Editing a nanobody against EspC

The target is EspC, a bacterial virulence factor exported by a type VII (ESX) secretion system; the sequence here may be one domain of it. The binding site combines helical surfaces with neighbouring loops.

Target sequence: MGLFKKARDAAQQGMVHVHGAGPIDPAAFGGPSTRSVAADDPIWAPINGISLQDYAALARDAQARGVTDEAGMIALGSERGWDPADTKAALDGWVQRMGQSMAVGQQFRTLLGY

Starting nanobody (VHH), 125 residues: EVQLVESGGGLVQPGGSLRLSCAASRFSISRAGMYWVRQAPGKGLEWVSEIRPGSGSTKYPDSVKGRFTISRDNAKNTLYLQMNSLRPEDTAVYYCAAIDYFLLADIDIPIDAYRGQGTLVTVSS

Computed backbone of the complex, before any changes:
Amino acid sequence: MGLFKKARDAAQQGMVHVHGAGPIDPAAFGGPSTRSVAADDPIWAPINGISLQDYAALARDAQARGVTDEAGMIALGSERGWDPADTKAALDGWVQRMGQSMAVGQQFRTLLGY
Amino acid sequence: EVQLVESGGGLVQPGGSLRLSCAASRFSISRAGMYWVRQAPGKGLEWVSEIRPGSGSTKYPDSVKGRFTISRDNAKNTLYLQMNSLRPEDTAVYYCAAIDYFLLADIDIPIDAYRGQGTLVTVSS
């Protein structure tokens, strides 16, 4: 891989694309947007220090341990040193962002290993 | 690959009726949010109906409410739009669309969107 190709690959990594999206954007009727999202978009910013990657790791741990509710997820967050109120806000916030942007939901699915 | 294929478009006089079909392959419509949207010549996209999975709850904008009916046949994996009392303003390309969800615990995550190629409906004297 040459220097030119590496620079081009880095520029292509500046956007997070939604796969399978057509010209019809569900956001027009209250669904999540299917538009591509810049990798540096504020929607990716951690919530109370809890990134999407952190949330995905927490969700995988919850699945492995049979945790199925929010209280259990918050308890797993406490094992990671996260304040319960901060964790609740992060869980709620990431779910809200997935309802706003299909890019976030698809990235989350990828981080879960699906 | 997933395909949604619309059919049933054509030329119809004002006051007439048409039934559009959307056949899905490699994708089950029973677990998805299914939609009809339309694009009139030179205009933006307008949704015209939604049917939810499970109970089959439906929604319509005021522009078509009472005239259009969305339905599905899960056994045939086919979505329908019955259009009655058609008006010249209903002239458009009609698209079938779907939102598929990923389920994690009690969270529905919208992760895929699909759409067809469209079918033309022309309402003219």

All structures and outcomes here are computed predictions, not assay results. Numbering is sequential along each chain and follows no antibody scheme. Edits are always to the binder, and target residues are marked as such. Each variant is made from and compared with the baseline, the best design so far.

Problem: In CDR3, Ile111 touches target Gln106 and Arg109, and Asp112 forms a salt bridge with that arginine. Assume leucine in place of Ile111 and asparagine in place of Asp112. Is binding predicted to drop?

Solution: Yes, it is predicted to drop. No reliable pose emerges. Losing the charge pair is a plausible cause, but the leucine may contribute.

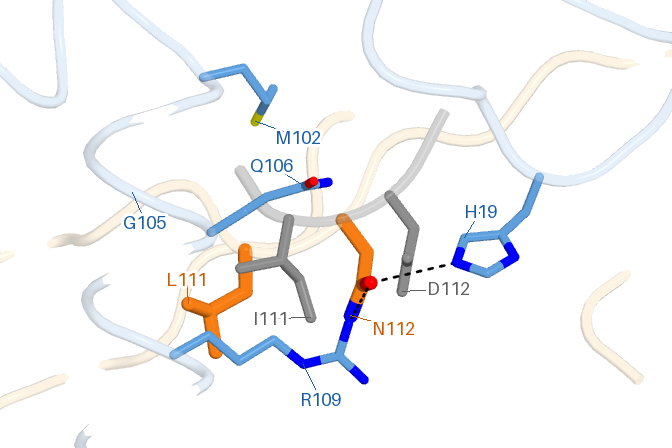
Leucine at 111 and asparagine at 112 near target Gln106 and Arg109, with old side chains gray, new ones orange and target residues blue. Throughout, dashed lines are the polar contacts of just the one model drawn; the text goes by what most predictions agree on, which may be fewer bonds.

Problem: Ile111 also makes a backbone hydrogen bond to target Gln106. Predict the effect of valine in place of Ile111 on complex formation.

Solution: Complex formation is predicted to be favoured, and this becomes the baseline. Val111 keeps the hydrogen bond and rests against target Gly105 and Arg109, while binder Phe102 also reaches that arginine. The smaller branched side chain probably fits the helix more closely.

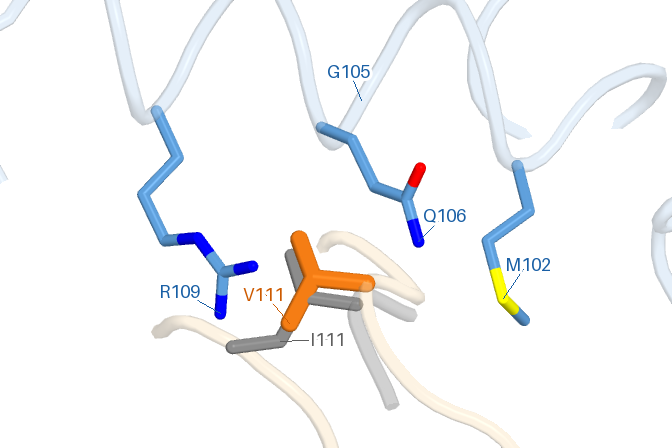
Valine at 111 beside target Gly105, Gln106 and Arg109.

Problem: Val111 meets target Gly105, Gln106 and Arg109; binder Ala113 touches target Pro26 and Met102. With leucine in place of Val111 and valine in place of Ala113, how well does the nanobody bind?

Solution: Probably far less well. Its placement is uncertain. Leucine at 111 appears in another losing pair and may crowd the helix, though neither edit is isolated.

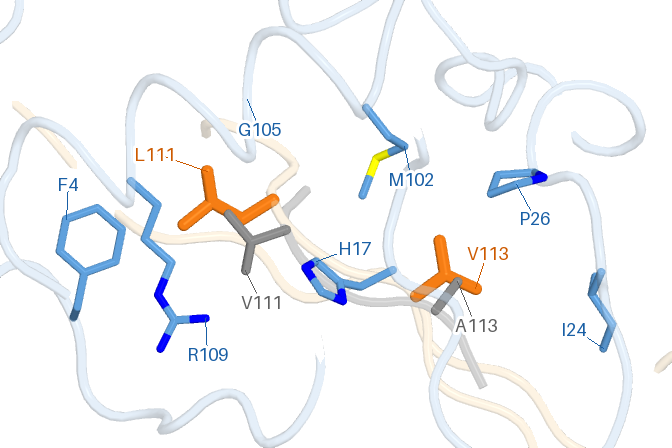
Leucine at 111 and valine at 113 near target Pro26, Met102 and Gly105.

Problem: Phe102 contacts target Arg109, Leu112 and Tyr114; binder Ile109 contacts target Met98, Gly105 and Phe108. Claim: methionine in place of Phe102 with asparagine in place of Ile109 improves binding. Agree or disagree?

Solution: Disagree; predicted binding is far worse. The complex has no dependable geometry. Polar asparagine likely suits the greasy patch around position 109 poorly.

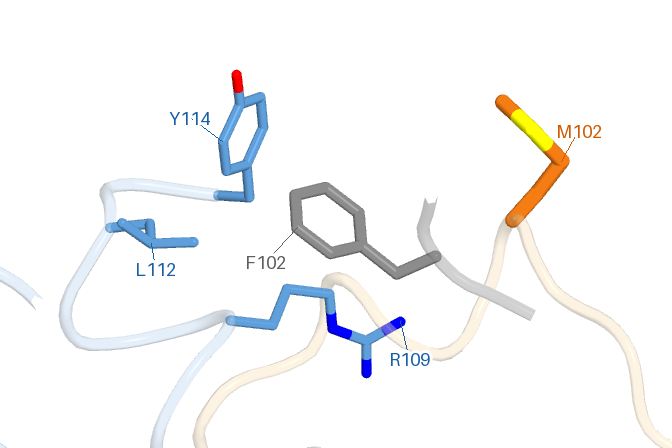
Methionine at 102, overlaid on the baseline pose, near target Arg109, Leu112 and Tyr114.

Problem: Assume tryptophan in place of Asp112, the partner of target Arg109, and leucine in place of Ala113, which touches target Pro26 and Met102. Is binding predicted to drop?

Solution: Yes, it is predicted to drop sharply. New contacts cannot be assigned. Tryptophan cannot form the salt bridge, and two enlarged neighbours may be hard to accommodate.

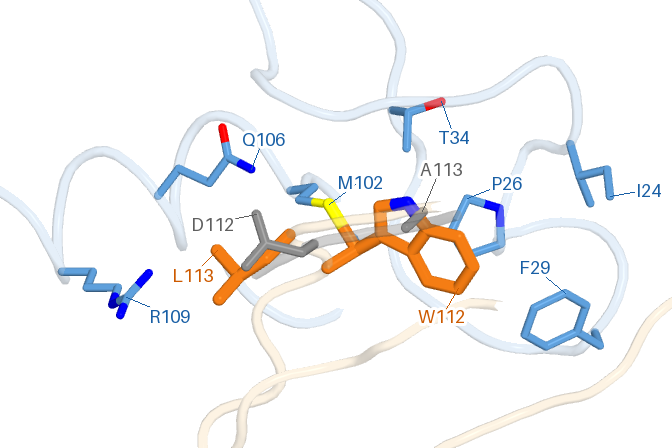
Tryptophan at 112 and leucine at 113 near target Pro26, Met102 and Arg109.

Problem: Ile99 rests on target Pro26, and binder Pro110 on target Pro32. Predict the effect of valine in place of Ile99 and tyrosine in place of Pro110.

Solution: Complex formation is predicted to be strongly disfavoured. The pose is unresolved. Proline's rigid ring may help shape CDR3, although shortening residue 99 could also matter.

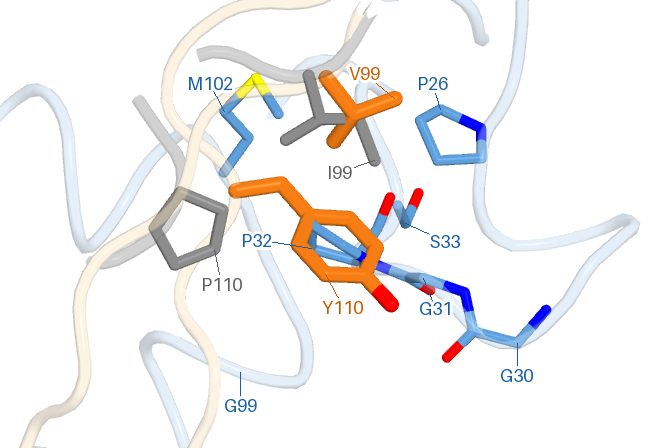
Valine at 99 and tyrosine at 110, overlaid on the baseline pose, near target Pro26 and Pro32.

Problem: Ile109 lies against target Met98, Gly105 and Phe108. With proline in its place, how well does the nanobody bind?

Solution: Probably far less well. No trustworthy arrangement appears. Proline has a shorter reach and restricts the backbone, so it may spoil both hydrophobic contact and loop shape.

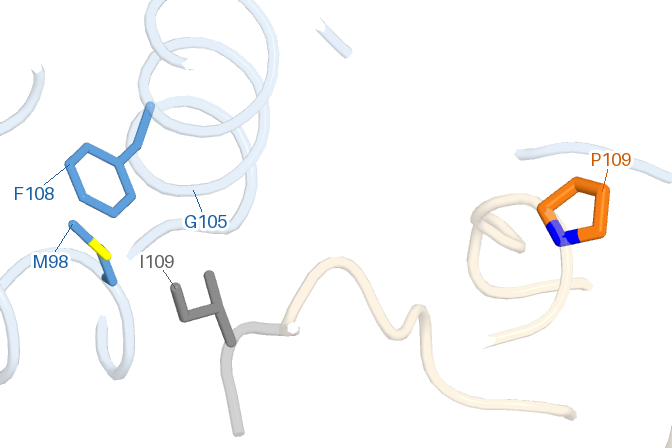
Proline at 109, overlaid on the baseline pose, near target Met98, Gly105 and Phe108.

Problem: Leu104 touches target Gln63, Phe108 and Leu112. Claim: glycine in place of Leu104 improves binding. Agree or disagree?

Solution: Disagree; predicted binding is worse. Gly104 holds no lasting contact, and the pose shifts. Removing the side chain probably leaves hydrophobic surface uncovered and loosens the loop.

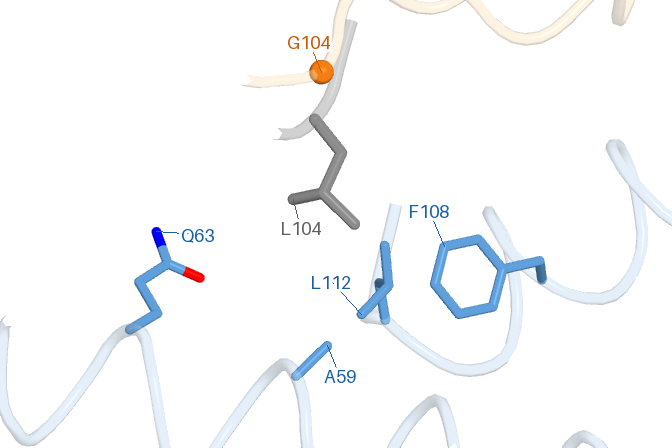
Glycine at 104 near target Gln63, Phe108 and Leu112.

Problem: Phe102 meets target Arg109, Leu112 and Tyr114, while the binder's own Tyr114 has no consistent partner. Assume methionine in place of Phe102 and asparagine in place of binder Tyr114. Is binding predicted to drop?

Solution: No, it is predicted to stay about level, and the baseline stands. The pose shifts, but Met102 keeps the same partners and Asn114 remains unengaged. Position 102 apparently needs no aromatic ring, which implicates Asn109 in the earlier Met102 pair.

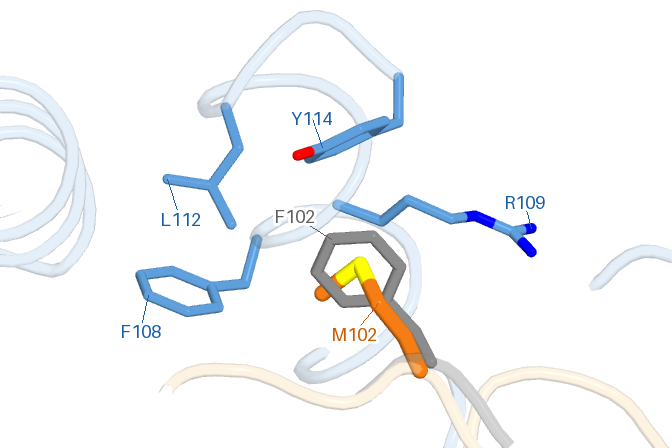
Methionine at 102 beside target Arg109, Leu112 and Tyr114.

Problem: Tyr35 in CDR1 touches target Phe29; binder Ile109 touches target Met98, Gly105 and Phe108. Predict the effect of leucine in place of Tyr35 and methionine in place of Ile109.

Solution: Complex formation is predicted to be strongly disfavoured. The binder cannot be placed reliably. Position 109 may need isoleucine's branched shape as well as its hydrophobicity, but the edits are not separated.

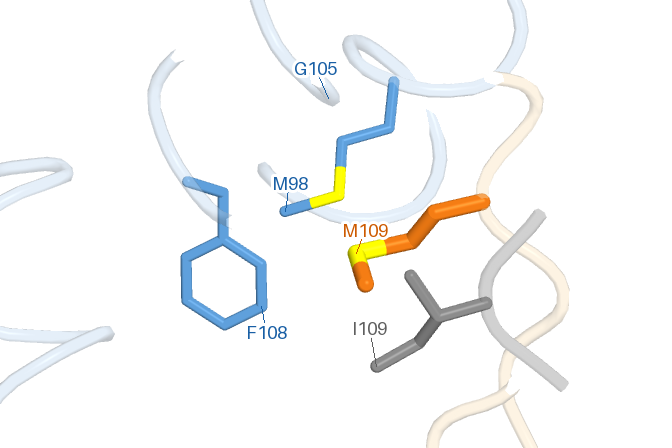
Methionine at 109 near target Met98, Gly105 and Phe108.

Problem: Binder Tyr114, in CDR3, has no stable contact with the target. With glutamine in its place, how well does the nanobody bind?

Solution: Probably less well. The pose becomes uncertain. Contacts do not explain this, especially as a variant with asparagine here holds level.

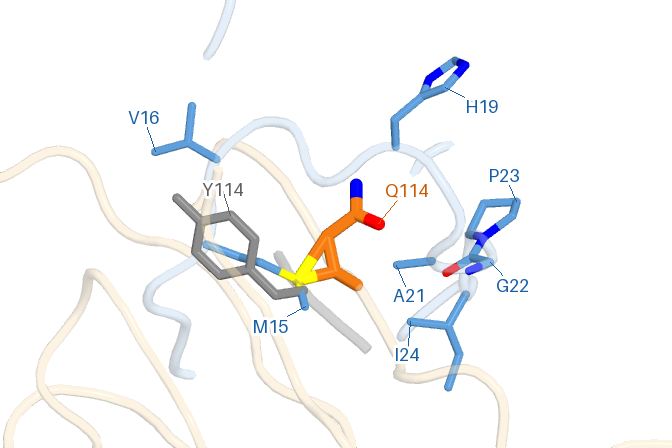
Glutamine at 114 near target His19, Ala21 and Pro23.

Problem: Phe102 contacts target Arg109, Leu112 and Tyr114; binder Ala105 has no regular partner. Claim: leucine in place of both Phe102 and Ala105 improves binding. Agree or disagree?

Solution: Agree; predicted binding is better, and both edits enter the baseline. Leu102 keeps target Arg109 and Tyr114, binder Leu105 reaches target Ala59, Ala62 and Met73, and framework Val37 gains target Ile24. The newly covered hydrophobic patch may explain the gain, though neither leucine is tested alone.

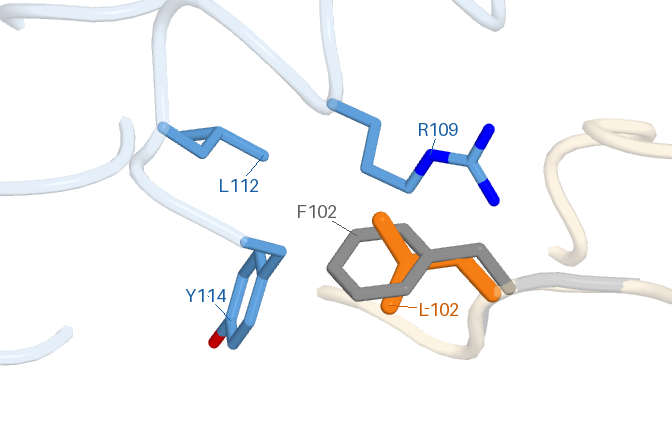
Leucine at 102 near target Arg109, Leu112 and Tyr114.

Problem: Assume aspartate in place of Leu102, which touches target Arg109 and Tyr114, and glycine in place of Leu104, which touches target Gln63, Phe108 and Leu112. Is binding predicted to drop?

Solution: Yes, it is predicted to drop steeply. No clear pose remains. Glycine at 104 is unfavourable alone, and an acid near the target's arginine apparently cannot offset the lost hydrophobic contact.

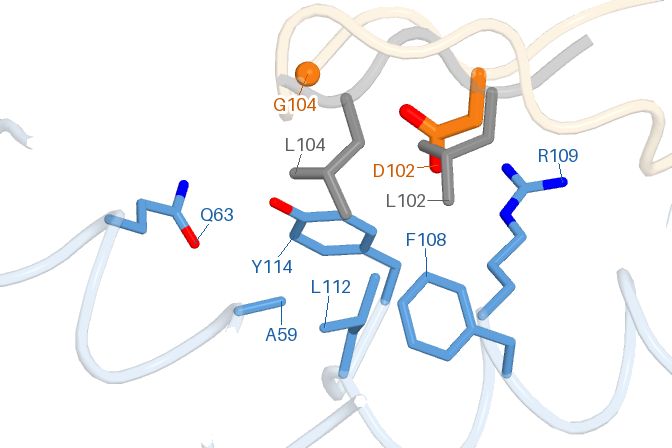
Aspartate at 102 and glycine at 104 near target Gln63, Phe108 and Arg109.

Problem: Tyr35 rests on target Phe29, and binder Ala97 only grazes target Ile24. Predict the effect of aspartate in place of Tyr35 and leucine in place of Ala97.

Solution: Complex formation is predicted to be roughly unaffected, so neither edit is kept. Asp35 and Ile99 lose contact with target Phe29, while binder Leu97 reaches target Pro26. The gain and losses may cancel.

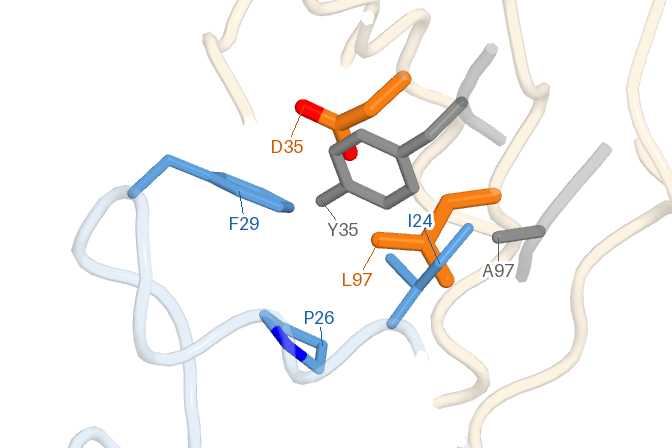
Aspartate at 35 and leucine at 97 near target Ile24, Pro26 and Phe29.

Problem: Asp106 brushes target Thr68; binder Ala113 touches target Pro26 and Met102 and shares a backbone hydrogen bond with target His19. With asparagine in place of Asp106 and phenylalanine in place of Ala113, how well does the nanobody bind?

Solution: Probably better, and both edits join the baseline. Asn106 hydrogen bonds to the backbone of target Thr68. Phe113 keeps alanine's contacts and adds target Val18, Ile24, Asp25, Phe29 and Thr34. Binder Val111 gains a backbone hydrogen bond to target Arg109, while binder Ile99 loses target Pro26. The ring seems to fill a pocket, though the asparagine may share the credit.

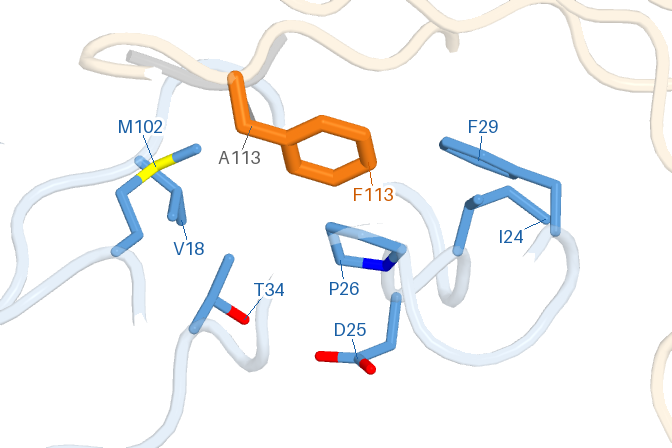
Phenylalanine at 113 among target Val18, Ile24, Pro26, Phe29 and Met102.

Problem: Ile109 contacts target Met98 and Phe108, and binder Tyr114 now touches target His19. Claim: asparagine in place of both Ile109 and Tyr114 improves binding. Agree or disagree?

Solution: Disagree; predicted binding is far worse. No convincing complex results. Since an earlier variant tolerates Asn114, a polar group at 109 is the likelier cause.

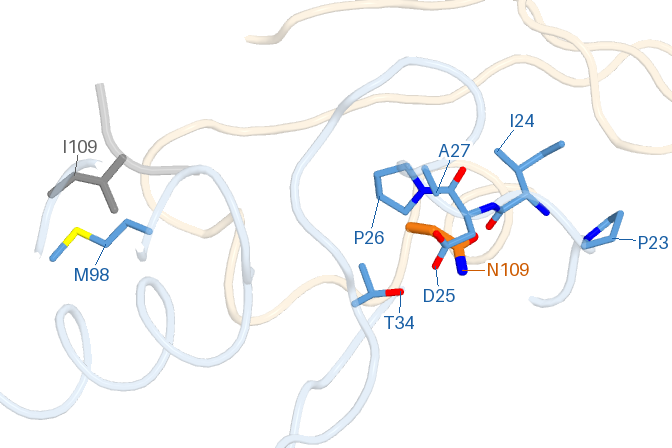
Asparagine at 109, overlaid on the baseline pose, with target Pro26, Thr34 and Met98.

Problem: Assume tyrosine in place of Leu102, which touches target Arg109 and Tyr114, and isoleucine in place of Phe113, whose partners include target Val18, Ile24, Phe29 and Met102. Is binding predicted to drop?

Solution: Yes, it is predicted to drop. Tyr102 trades target Arg109 for target Leu112. Ile113 retains only target Pro26, Thr34 and Met102, losing the backbone bond. Binder Val37 and Ile99 lose target Phe29, and binder Tyr95 loses target Pro23. An underfilled pocket is a likely reason, though tyrosine may contribute.

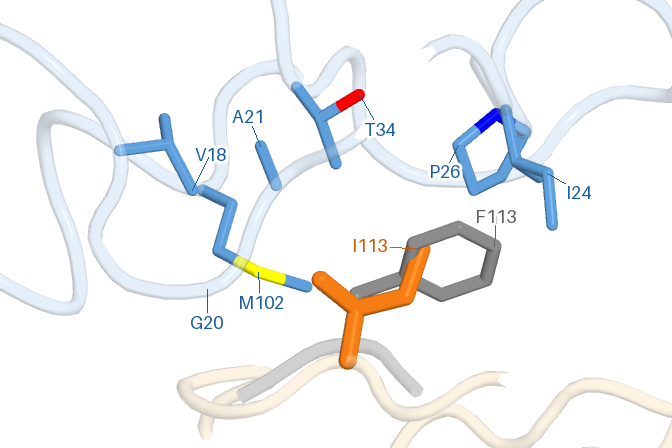
Isoleucine at 113 near target Pro26, Thr34 and Met102.

The best design carries Leu102, Leu105, Asn106, Val111 and Phe113. It has a confidently modelled interface and is predicted to bind far better than the start.

Final sequence: EVQLVESGGGLVQPGGSLRLSCAASRFSISRAGMYWVRQAPGKGLEWVSEIRPGSGSTKYPDSVKGRFTISRDNAKNTLYLQMNSLRPEDTAVYYCAAIDYLLLLNIDIPVDFYRGQGTLVTVSS

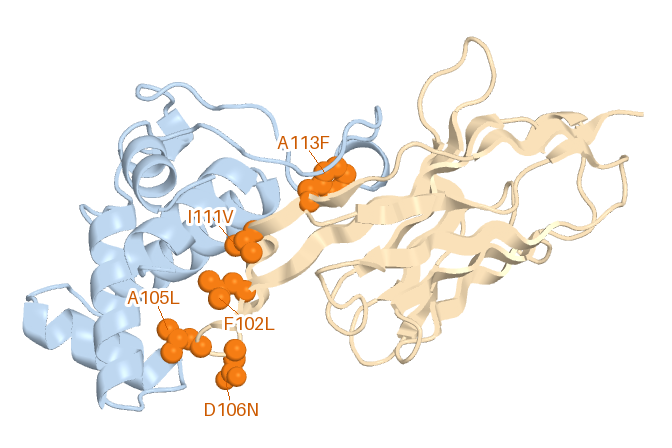
The final complex, with the target pale blue, the binder pale orange and side chains that differ from the start as orange spheres.

The predictions favour a largely hydrophobic CDR3 spread across the target's helices: leucine at 104 and isoleucine at 109 around target Phe108, leucine at 105 near target Met73, and compact valine at 111. They also favour phenylalanine at 113 in the pocket by target Pro26, introduced together with asparagine at 106 beside target Thr68. The best design retains Pro110, the salt bridge from Asp112 to target Arg109, and the framework residues Val37, Leu45, Trp47, Tyr95 and Arg115, which hold the target stretch from Gly20 to Phe29. Position 102 accepts several nonpolar side chains.

The predictions disfavour glycine at 104, proline at 109 and glutamine at 114, each tested alone. Paired edits give less direct warnings against leucine at 111, replacing Pro110 or Asp112, and putting asparagine or methionine in place of Ile109.